# Side-chain changes in a minibinder against a Paenibacillus guanylyltransferase

The target was the probable molybdenum cofactor guanylyltransferase from Paenibacillus.

Target sequence: MPSSLKYTGIILAGGQSSRMGQNKALLPIDDHTIIERVAKALKPTVSSLWIAGNHNADYSFLKLSEVPDIFPGQGPLSGLHTALSQISSEWYAVSACDLPFASTVLMQYLIEQTRIEGIQAVIPMQHGRIHPLYAVYHYSVLPSLQTALAHNQLRVRDWLDQQQVKYVEIESLYDPNVKEVSSFQSISEYSLYNMNDPQSYEHVLHLLEQYPSLV

Starting binder sequence: MTRLERFEEAFKEIAERHPELFAENAEALEEGNYAEFRPSDVWDLPSSLKRAIVEAFRRFRRQ

A model of the two together, with the target as the first chain:
């Protein structure tokens, strides 16, 4: 495993819609909030772990450092900008807070890919869909990120096209017939599942009944 | 016990401790009708109540 001294973990907690007070990061999944599950997944892979863009909720129970979102309300790129502009690190291991089954092993694998010379980002994909908010970024992406935000260029794919990106198809990293392993100790078809609405929340709870090992 | 049944039990515990937060559910609570509580109903709850549900789960799993 690469030295963790060069990798800073970031949990993106500032992705609010137009409504204050909704905080899906604090939704319960058994005896943990979703953000606690994300923090637990990332903590072993990094030298320090931060929350970016936290203006609306008390995350003090996590005992993690926090930085405010410099461009609030401008989507996922503003969270990345917050981290890269305010926290000094060579690499950033980044996760949104809506990944109930975030995988330590997947993040470790993404970090391993940063050894490829000239790469500025390692982005997983599944079924043709990229997941840029469970990914690893080099600090050198910051200048183009600042430009994109300054010009209201908020489409993540358009910005990524300007970077040297290694895409990782995660289907090659798991056996679809194996469901009985911890989400922290394995990569599965659920590792990148986003929980974006009440229906997906109920689905997560049903998955945990079917596959108790995902707890 | 299923996770859905655990949400029903956690809801009961929280409603007994914090009845003021469930004034719109008062009739169901007085009748003990916790089967109408769904996990999706948690989505819009205040953060403090979401946290209380987690604490209830912690107590339930230890017993």

All structures and binding outcomes here were predicted by computation, and none was measured.

## T2S

T2S removed a methyl group from a loop residue of the starting binder, the first parent, whose placement on the target was uncertain. The mutant was predicted to bind about as tightly as the parent and was not kept. Its placement was also unresolved.

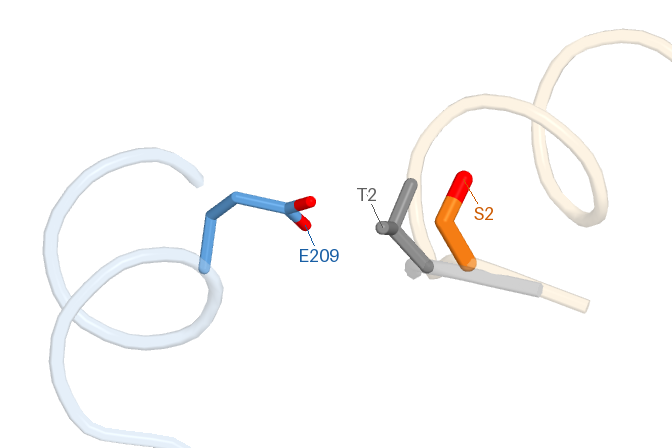
T2S near target E209, with the old binder laid onto the new pose; old side chains are gray, new ones orange and target residues blue. In every panel, a dashed line is a polar contact in that particular model; the text goes by what most predictions agree on, which may be fewer bonds.

## R51W

Binder R51, in helix 4 and without reliable contacts, became tryptophan. The predicted effect was neither stronger nor weaker binding, so arginine stayed. The new ring rested against target T33 and F61, but those contacts brought no clear advantage.

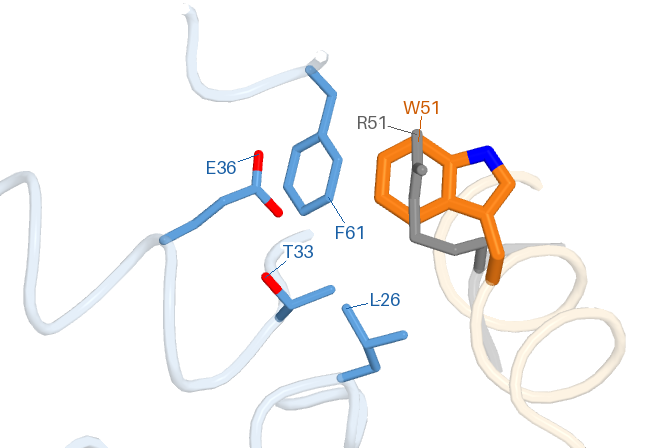
R51W with target L26, T33, E36 and F61.

## W43S

Serine replaced W43 in binder helix 3, whose partners were still undefined. In the model, this appeared to compromise binding, and it was dropped. The mutant had no dependable pose either, so contacts could not explain the loss.

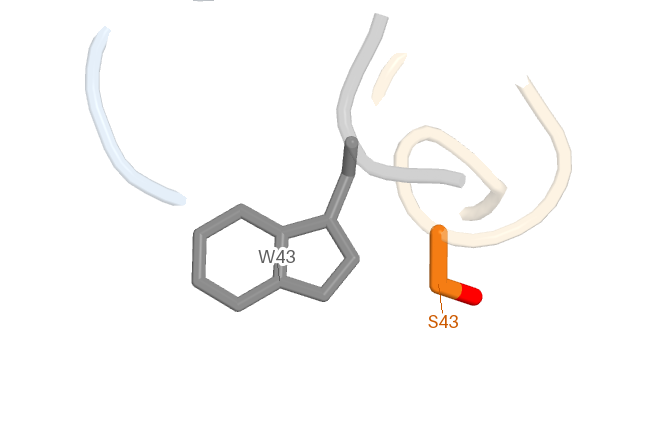
W43S, with the old binder laid onto the new pose and no target residue near enough to draw.

## S48E

S48E put a negative charge in binder helix 4, where the serine had no assignable partners. The prediction was an improvement, and this mutant became the parent. The binder now had a defined pose, although E48 made no consistent contact with the target. Glutamate suits helices better than serine does, so the benefit may have been indirect.

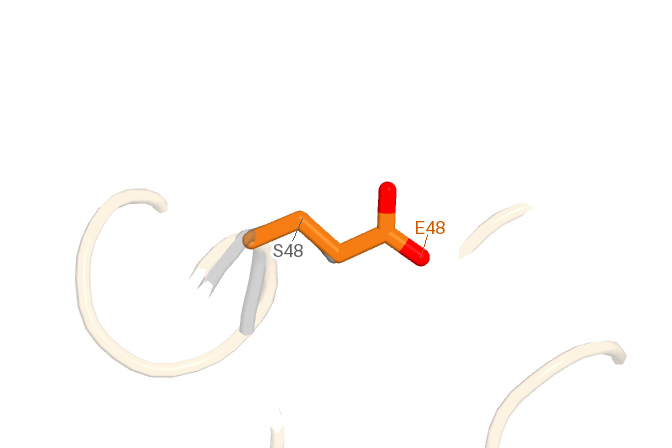
S48E, with no target residue near enough to draw.

## R3N+R51A

This mutant replaced two binder arginines. R3, in helix 1, lay against target L205 and E209, with a backbone hydrogen bond to the latter. R51 touched target L26 and F61 and formed a salt bridge with D58.

The mutant was predicted to bind far less tightly and was discarded. It could no longer be placed reliably. Shortening both side chains may have loosened two separate patches, but neither change was tested alone.

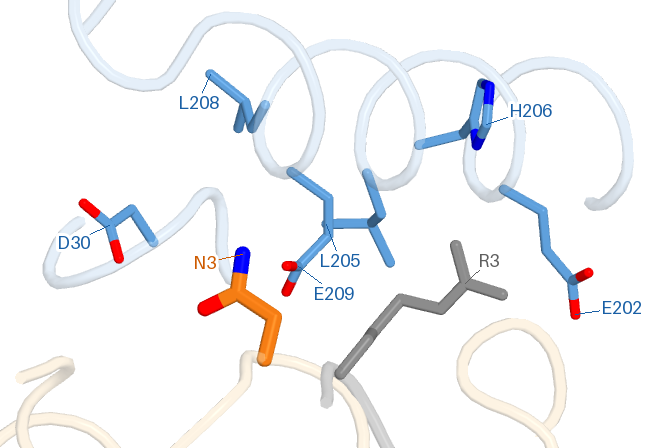
R3N with target D30, E202, L205, H206, L208 and E209.

## W43V+V54Y

Binder W43 became valine, and V54 in helix 4 became tyrosine. The tryptophan had spanned target K24, L27, M195, N196, D197, P198 and Y201, while V54 sat against target P28, D31, H32 and T33.

The expected effect was much weaker binding, and the pair was rejected. No reliable pose remained. Losing the broad ring was a plausible cause, consistent with W43S, though crowding by tyrosine could also have contributed.

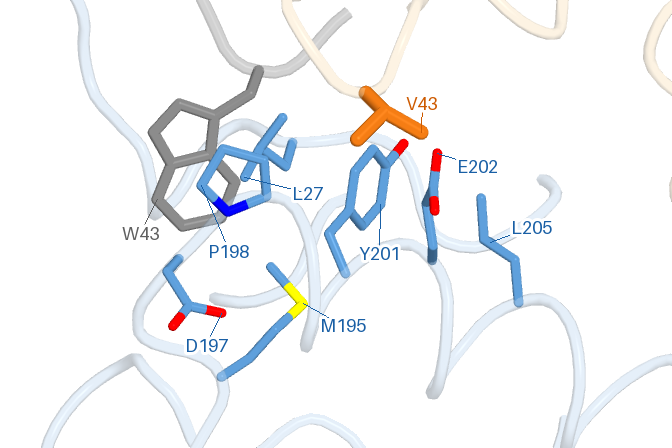
W43V laid onto the parent's pose, with target L27, M195, D197, P198 and Y201 among the residues shown.

## V42F

Phenylalanine replaced V42 in binder helix 3, which touched target P28 and Y201. The change appeared to weaken modelled binding and was not retained. The pose became uncertain, perhaps because the ring needed more room than this site offered.

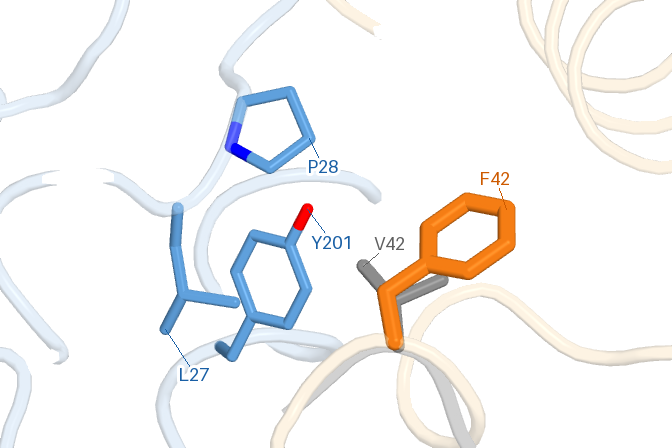
V42F with target L27, P28 and Y201.

## W43K

W43K put lysine in place of the binder ring that covered target K24, L27, M195 through P198, and Y201. The computed result was a large setback, so tryptophan stayed. The mutant lacked a dependable pose. A flexible, charged chain probably could not replace the flat packing surface, and target K24 may have repelled it.

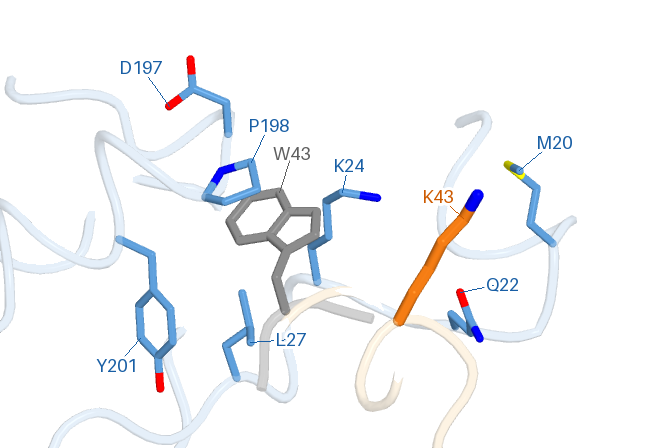
W43K laid onto the parent's pose, with target M20, Q22, K24, L27, D197, P198 and Y201.

## K50L

Binder K50, in helix 4, became leucine. The lysine had lain along target L26, L27 and P28 and hydrogen-bonded to the backbone of N23. Predicted binding was about as tight as the parent's, and the change was not kept.

Leucine still touched target L26 and L27. Elsewhere, binder P39 met target E202, while binder R3 lost its backbone hydrogen bond to target E209. The lysine's charge seemed dispensable.

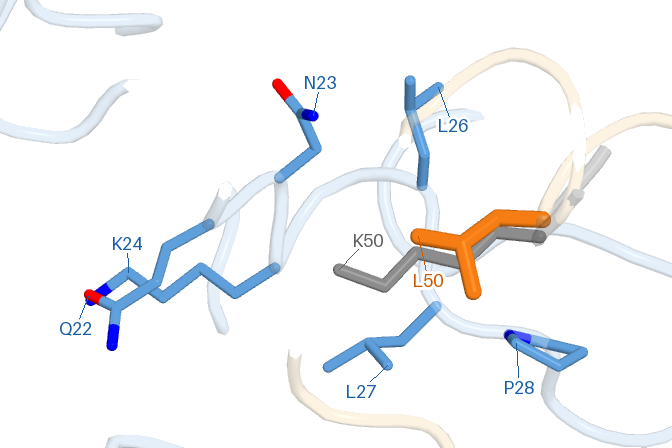
K50L with target Q22, N23, K24, L26, L27 and P28.

## F57I

Isoleucine replaced F57 in binder helix 4, which rested on target D30 and D31. The predicted effect was stronger binding, making this the new parent.

I57 kept both partners. Binder R3 left target L205, touched D30 and hydrogen-bonded to the P212 backbone, while binder T2 gained a hydrogen bond to target E209. The smaller side chain may have let the binder's N-terminus settle differently near the aspartates.

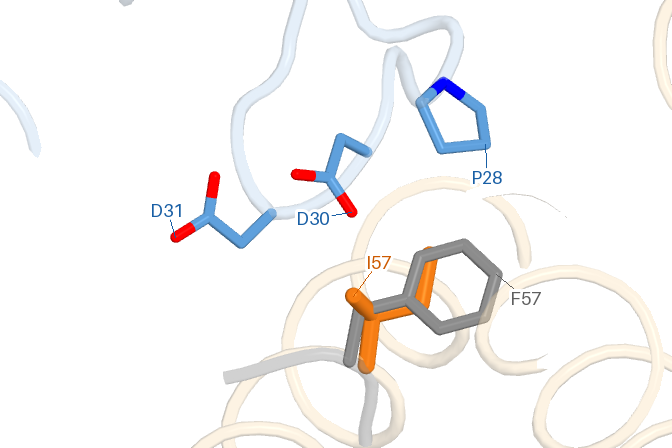
F57I with target P28, D30 and D31.

## I53L

I53L moved the branch point of a binder helix 4 side chain that touched target P28. It appeared neutral in the prediction and was not adopted. Leucine still met the proline, although binder K50 lost its contact there and binder V54 lost target D31. A similarly sized hydrophobic residue seemed to serve about equally well.

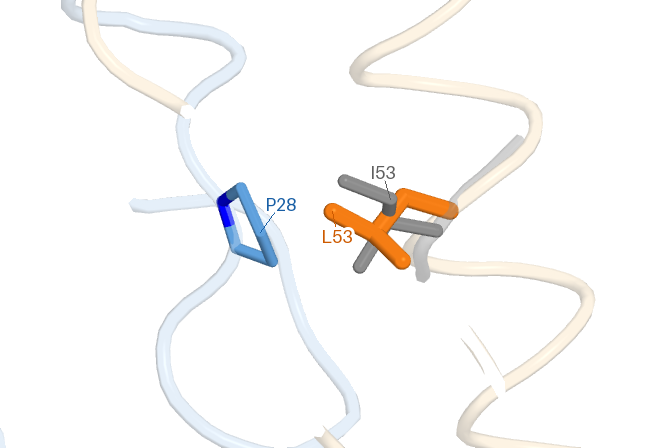
I53L with target P28.

## L45Q+K50Y

Binder loop residue L45, which only grazed target G21, became glutamine, while K50, lying on target L26, L27 and P28, became tyrosine. The pair was a major predicted setback and was dropped. The pose was no longer reliable. Tyrosine may have been too bulky, or glutamine may have unsettled the loop, but their effects could not be separated.

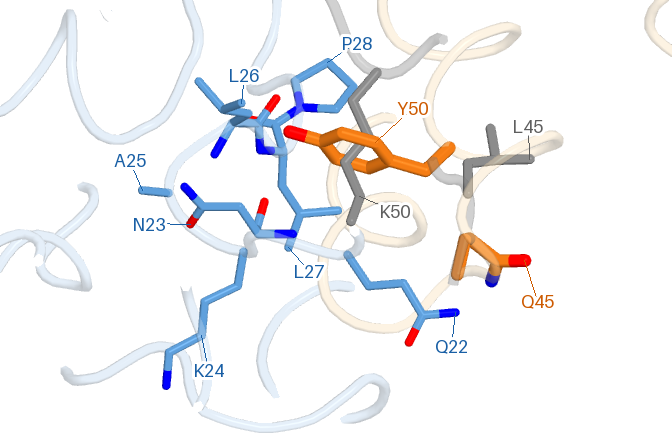
L45Q+K50Y laid onto the parent's pose, with target Q22 through P28.

## S47G+F60R

Both changes fell in binder helix 4. S47 had brushed target G21, Q22, N23 and L26, and F60 had no lasting target contact. The mutant was predicted to bind more tightly and became the parent.

G47 only grazed target L26, and R60 found no steady partner. Binder F7 gained target Y201, while binder R3 and S40 lost packing on target L208 and P198, respectively. These shifts did not clearly explain the gain, and neither change could be credited alone.

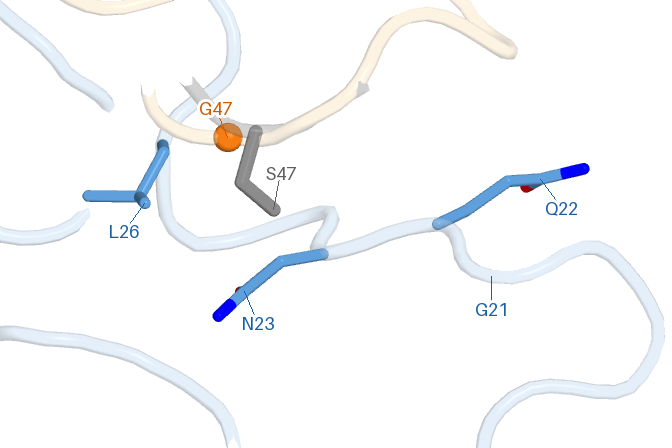
S47G with target G21, Q22, N23 and L26.

## V54F

Phenylalanine replaced binder V54, which nestled among target P28, D31, H32 and T33. The expected effect was far weaker binding, so valine stayed.

The ring touched only target D31 and T33. Binder K50 lost target P28 and its hydrogen bond to N23, although binder R51 gained a salt bridge to target D58. The ring probably pushed helix 4 out of a close fit, which would also agree with the earlier mutant containing V54Y.

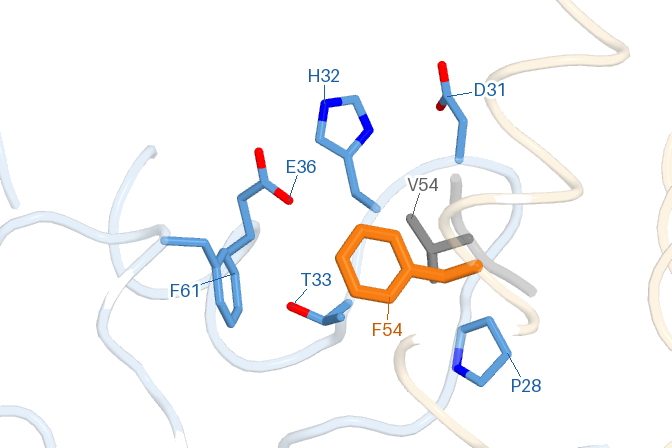
V54F with target P28, D31, H32, T33, E36 and F61.

## R51M

R51M removed the charge from the binder residue lying against target L26 and F61. It appeared to leave computed binding unchanged and was not kept. Methionine held both contacts, though binder K50 lost its bond to target N23 and binder V54 lost target D31 and T33. Together with R51W, this suggested that a sizeable side chain sufficed here, charged or not.

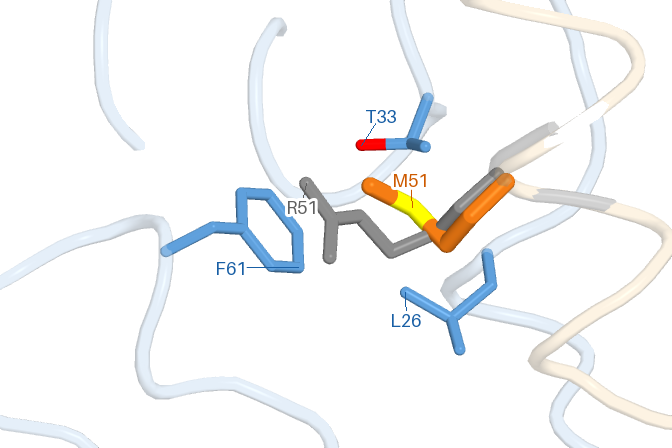
R51M with target L26, T33 and F61.

## L45M+K50N

Binder L45, now without a steady target partner, became methionine. K50, which touched target L26, L27 and P28 and bonded to the N23 backbone, became asparagine. The prediction was an improvement, and both changes were carried forward.

M45 grazed target Q22, and N50 kept target L27 and P28. Binder V42 moved from target P28 to Y201, which binder P39 left. Binder W43 gained target M195, and the binder D44 backbone hydrogen-bonded to target Q22. The pair may have seated helix 3 and the following loop better, with each change's share unknown.

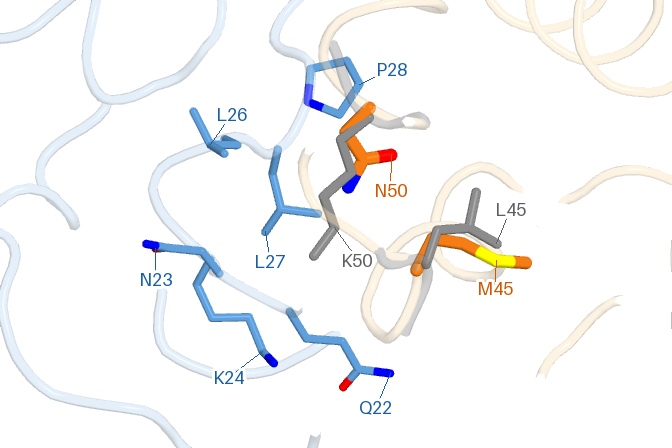
L45M+K50N with target Q22, N23, K24, L26, L27 and P28.

## F7V

Valine replaced F7 in binder helix 1, whose ring bridged target P28, Y201 and L205. The mutant was predicted to bind much less tightly and was rejected.

V7 scarcely reached target Y201. Binder L4 lost its contacts with target E209, and binder R3 lost its bond to target P212. New contacts from binder R3 to target E209 and binder V42 to target P28 did not compensate. Valine was probably too short to fill this hydrophobic site.

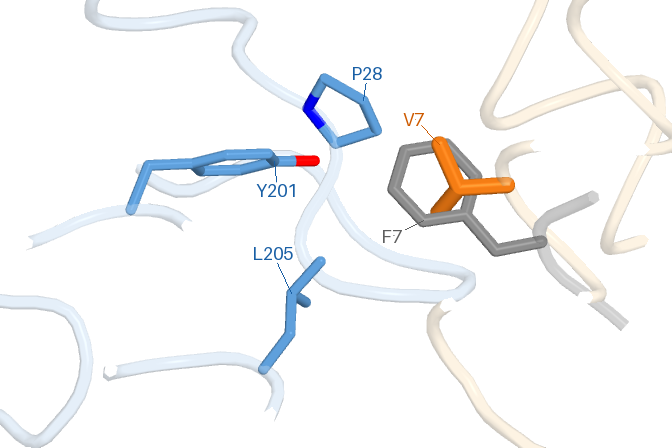
F7V with target P28, Y201 and L205.

## H18F+R38K

Both changes lay in binder loops, where H18 had no stable target contact and R38 only brushed target E202. The modelled effect was weaker binding, and the parent stayed. F18 likewise lacked a partner and K38 brushed the same glutamate, so the contacts left the loss unexplained.

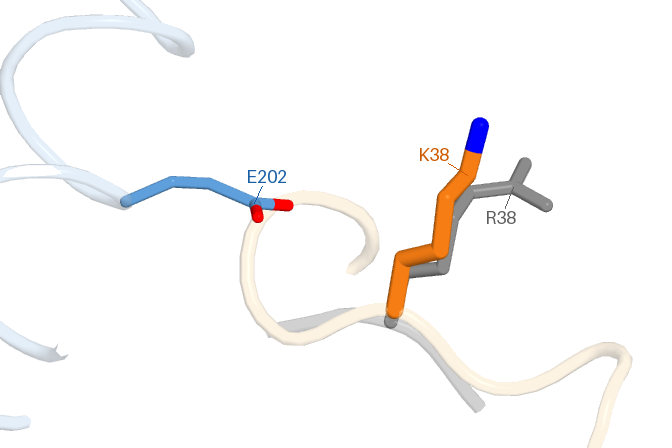
R38K with target E202.

## The best design and what the target favored

The best design was the L45M+K50N mutant, carrying L45M+S47G+S48E+K50N+F57I+F60R in all. It had a confidently modelled interface and was predicted to bind far better than the start.

Final binder sequence: MTRLERFEEAFKEIAERHPELFAENAEALEEGNYAEFRPSDVWDMPGELNRAIVEAIRRRRRQ

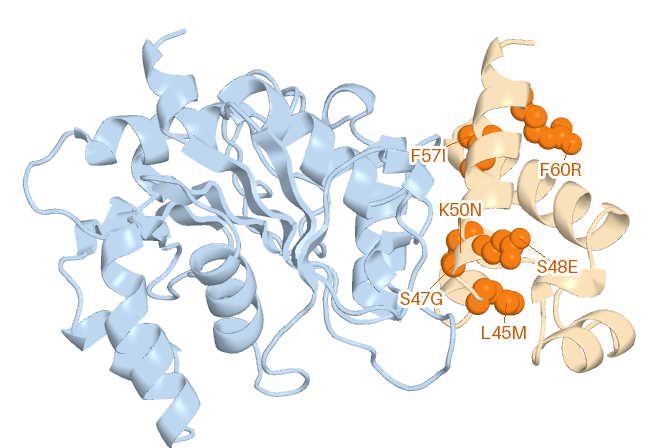
The final complex, with the target pale blue, the binder pale orange and side chains that differ from the start as orange spheres.

The predictions favored large aromatic anchors at binder positions 7 and 43, with F7 against target P28, Y201 and L205, and W43 across target K24, L27, M195 through P198, and Y201. Beside them, compact aliphatic residues suited the binder: valine at 42 and 54, isoleucine or leucine at 53, and isoleucine at 57. Position 51 accepted arginine, methionine or tryptophan. Position 50 accepted lysine or leucine, and asparagine was favored there in company with M45.

Polar contacts surrounded this core in the final model, though none of the following residues was changed alone. Binder R3, R6, R58 and R61 met the acidic patch of target D30, D31 and E36, binder E24 paired with target R19, and binder S40 hydrogen-bonded to target E202.

The predictions argued against giving up either aromatic anchor or placing rings at binder positions 42 and 54, and possibly 50. They favored keeping that closely fitted core while adjusting the residues around it.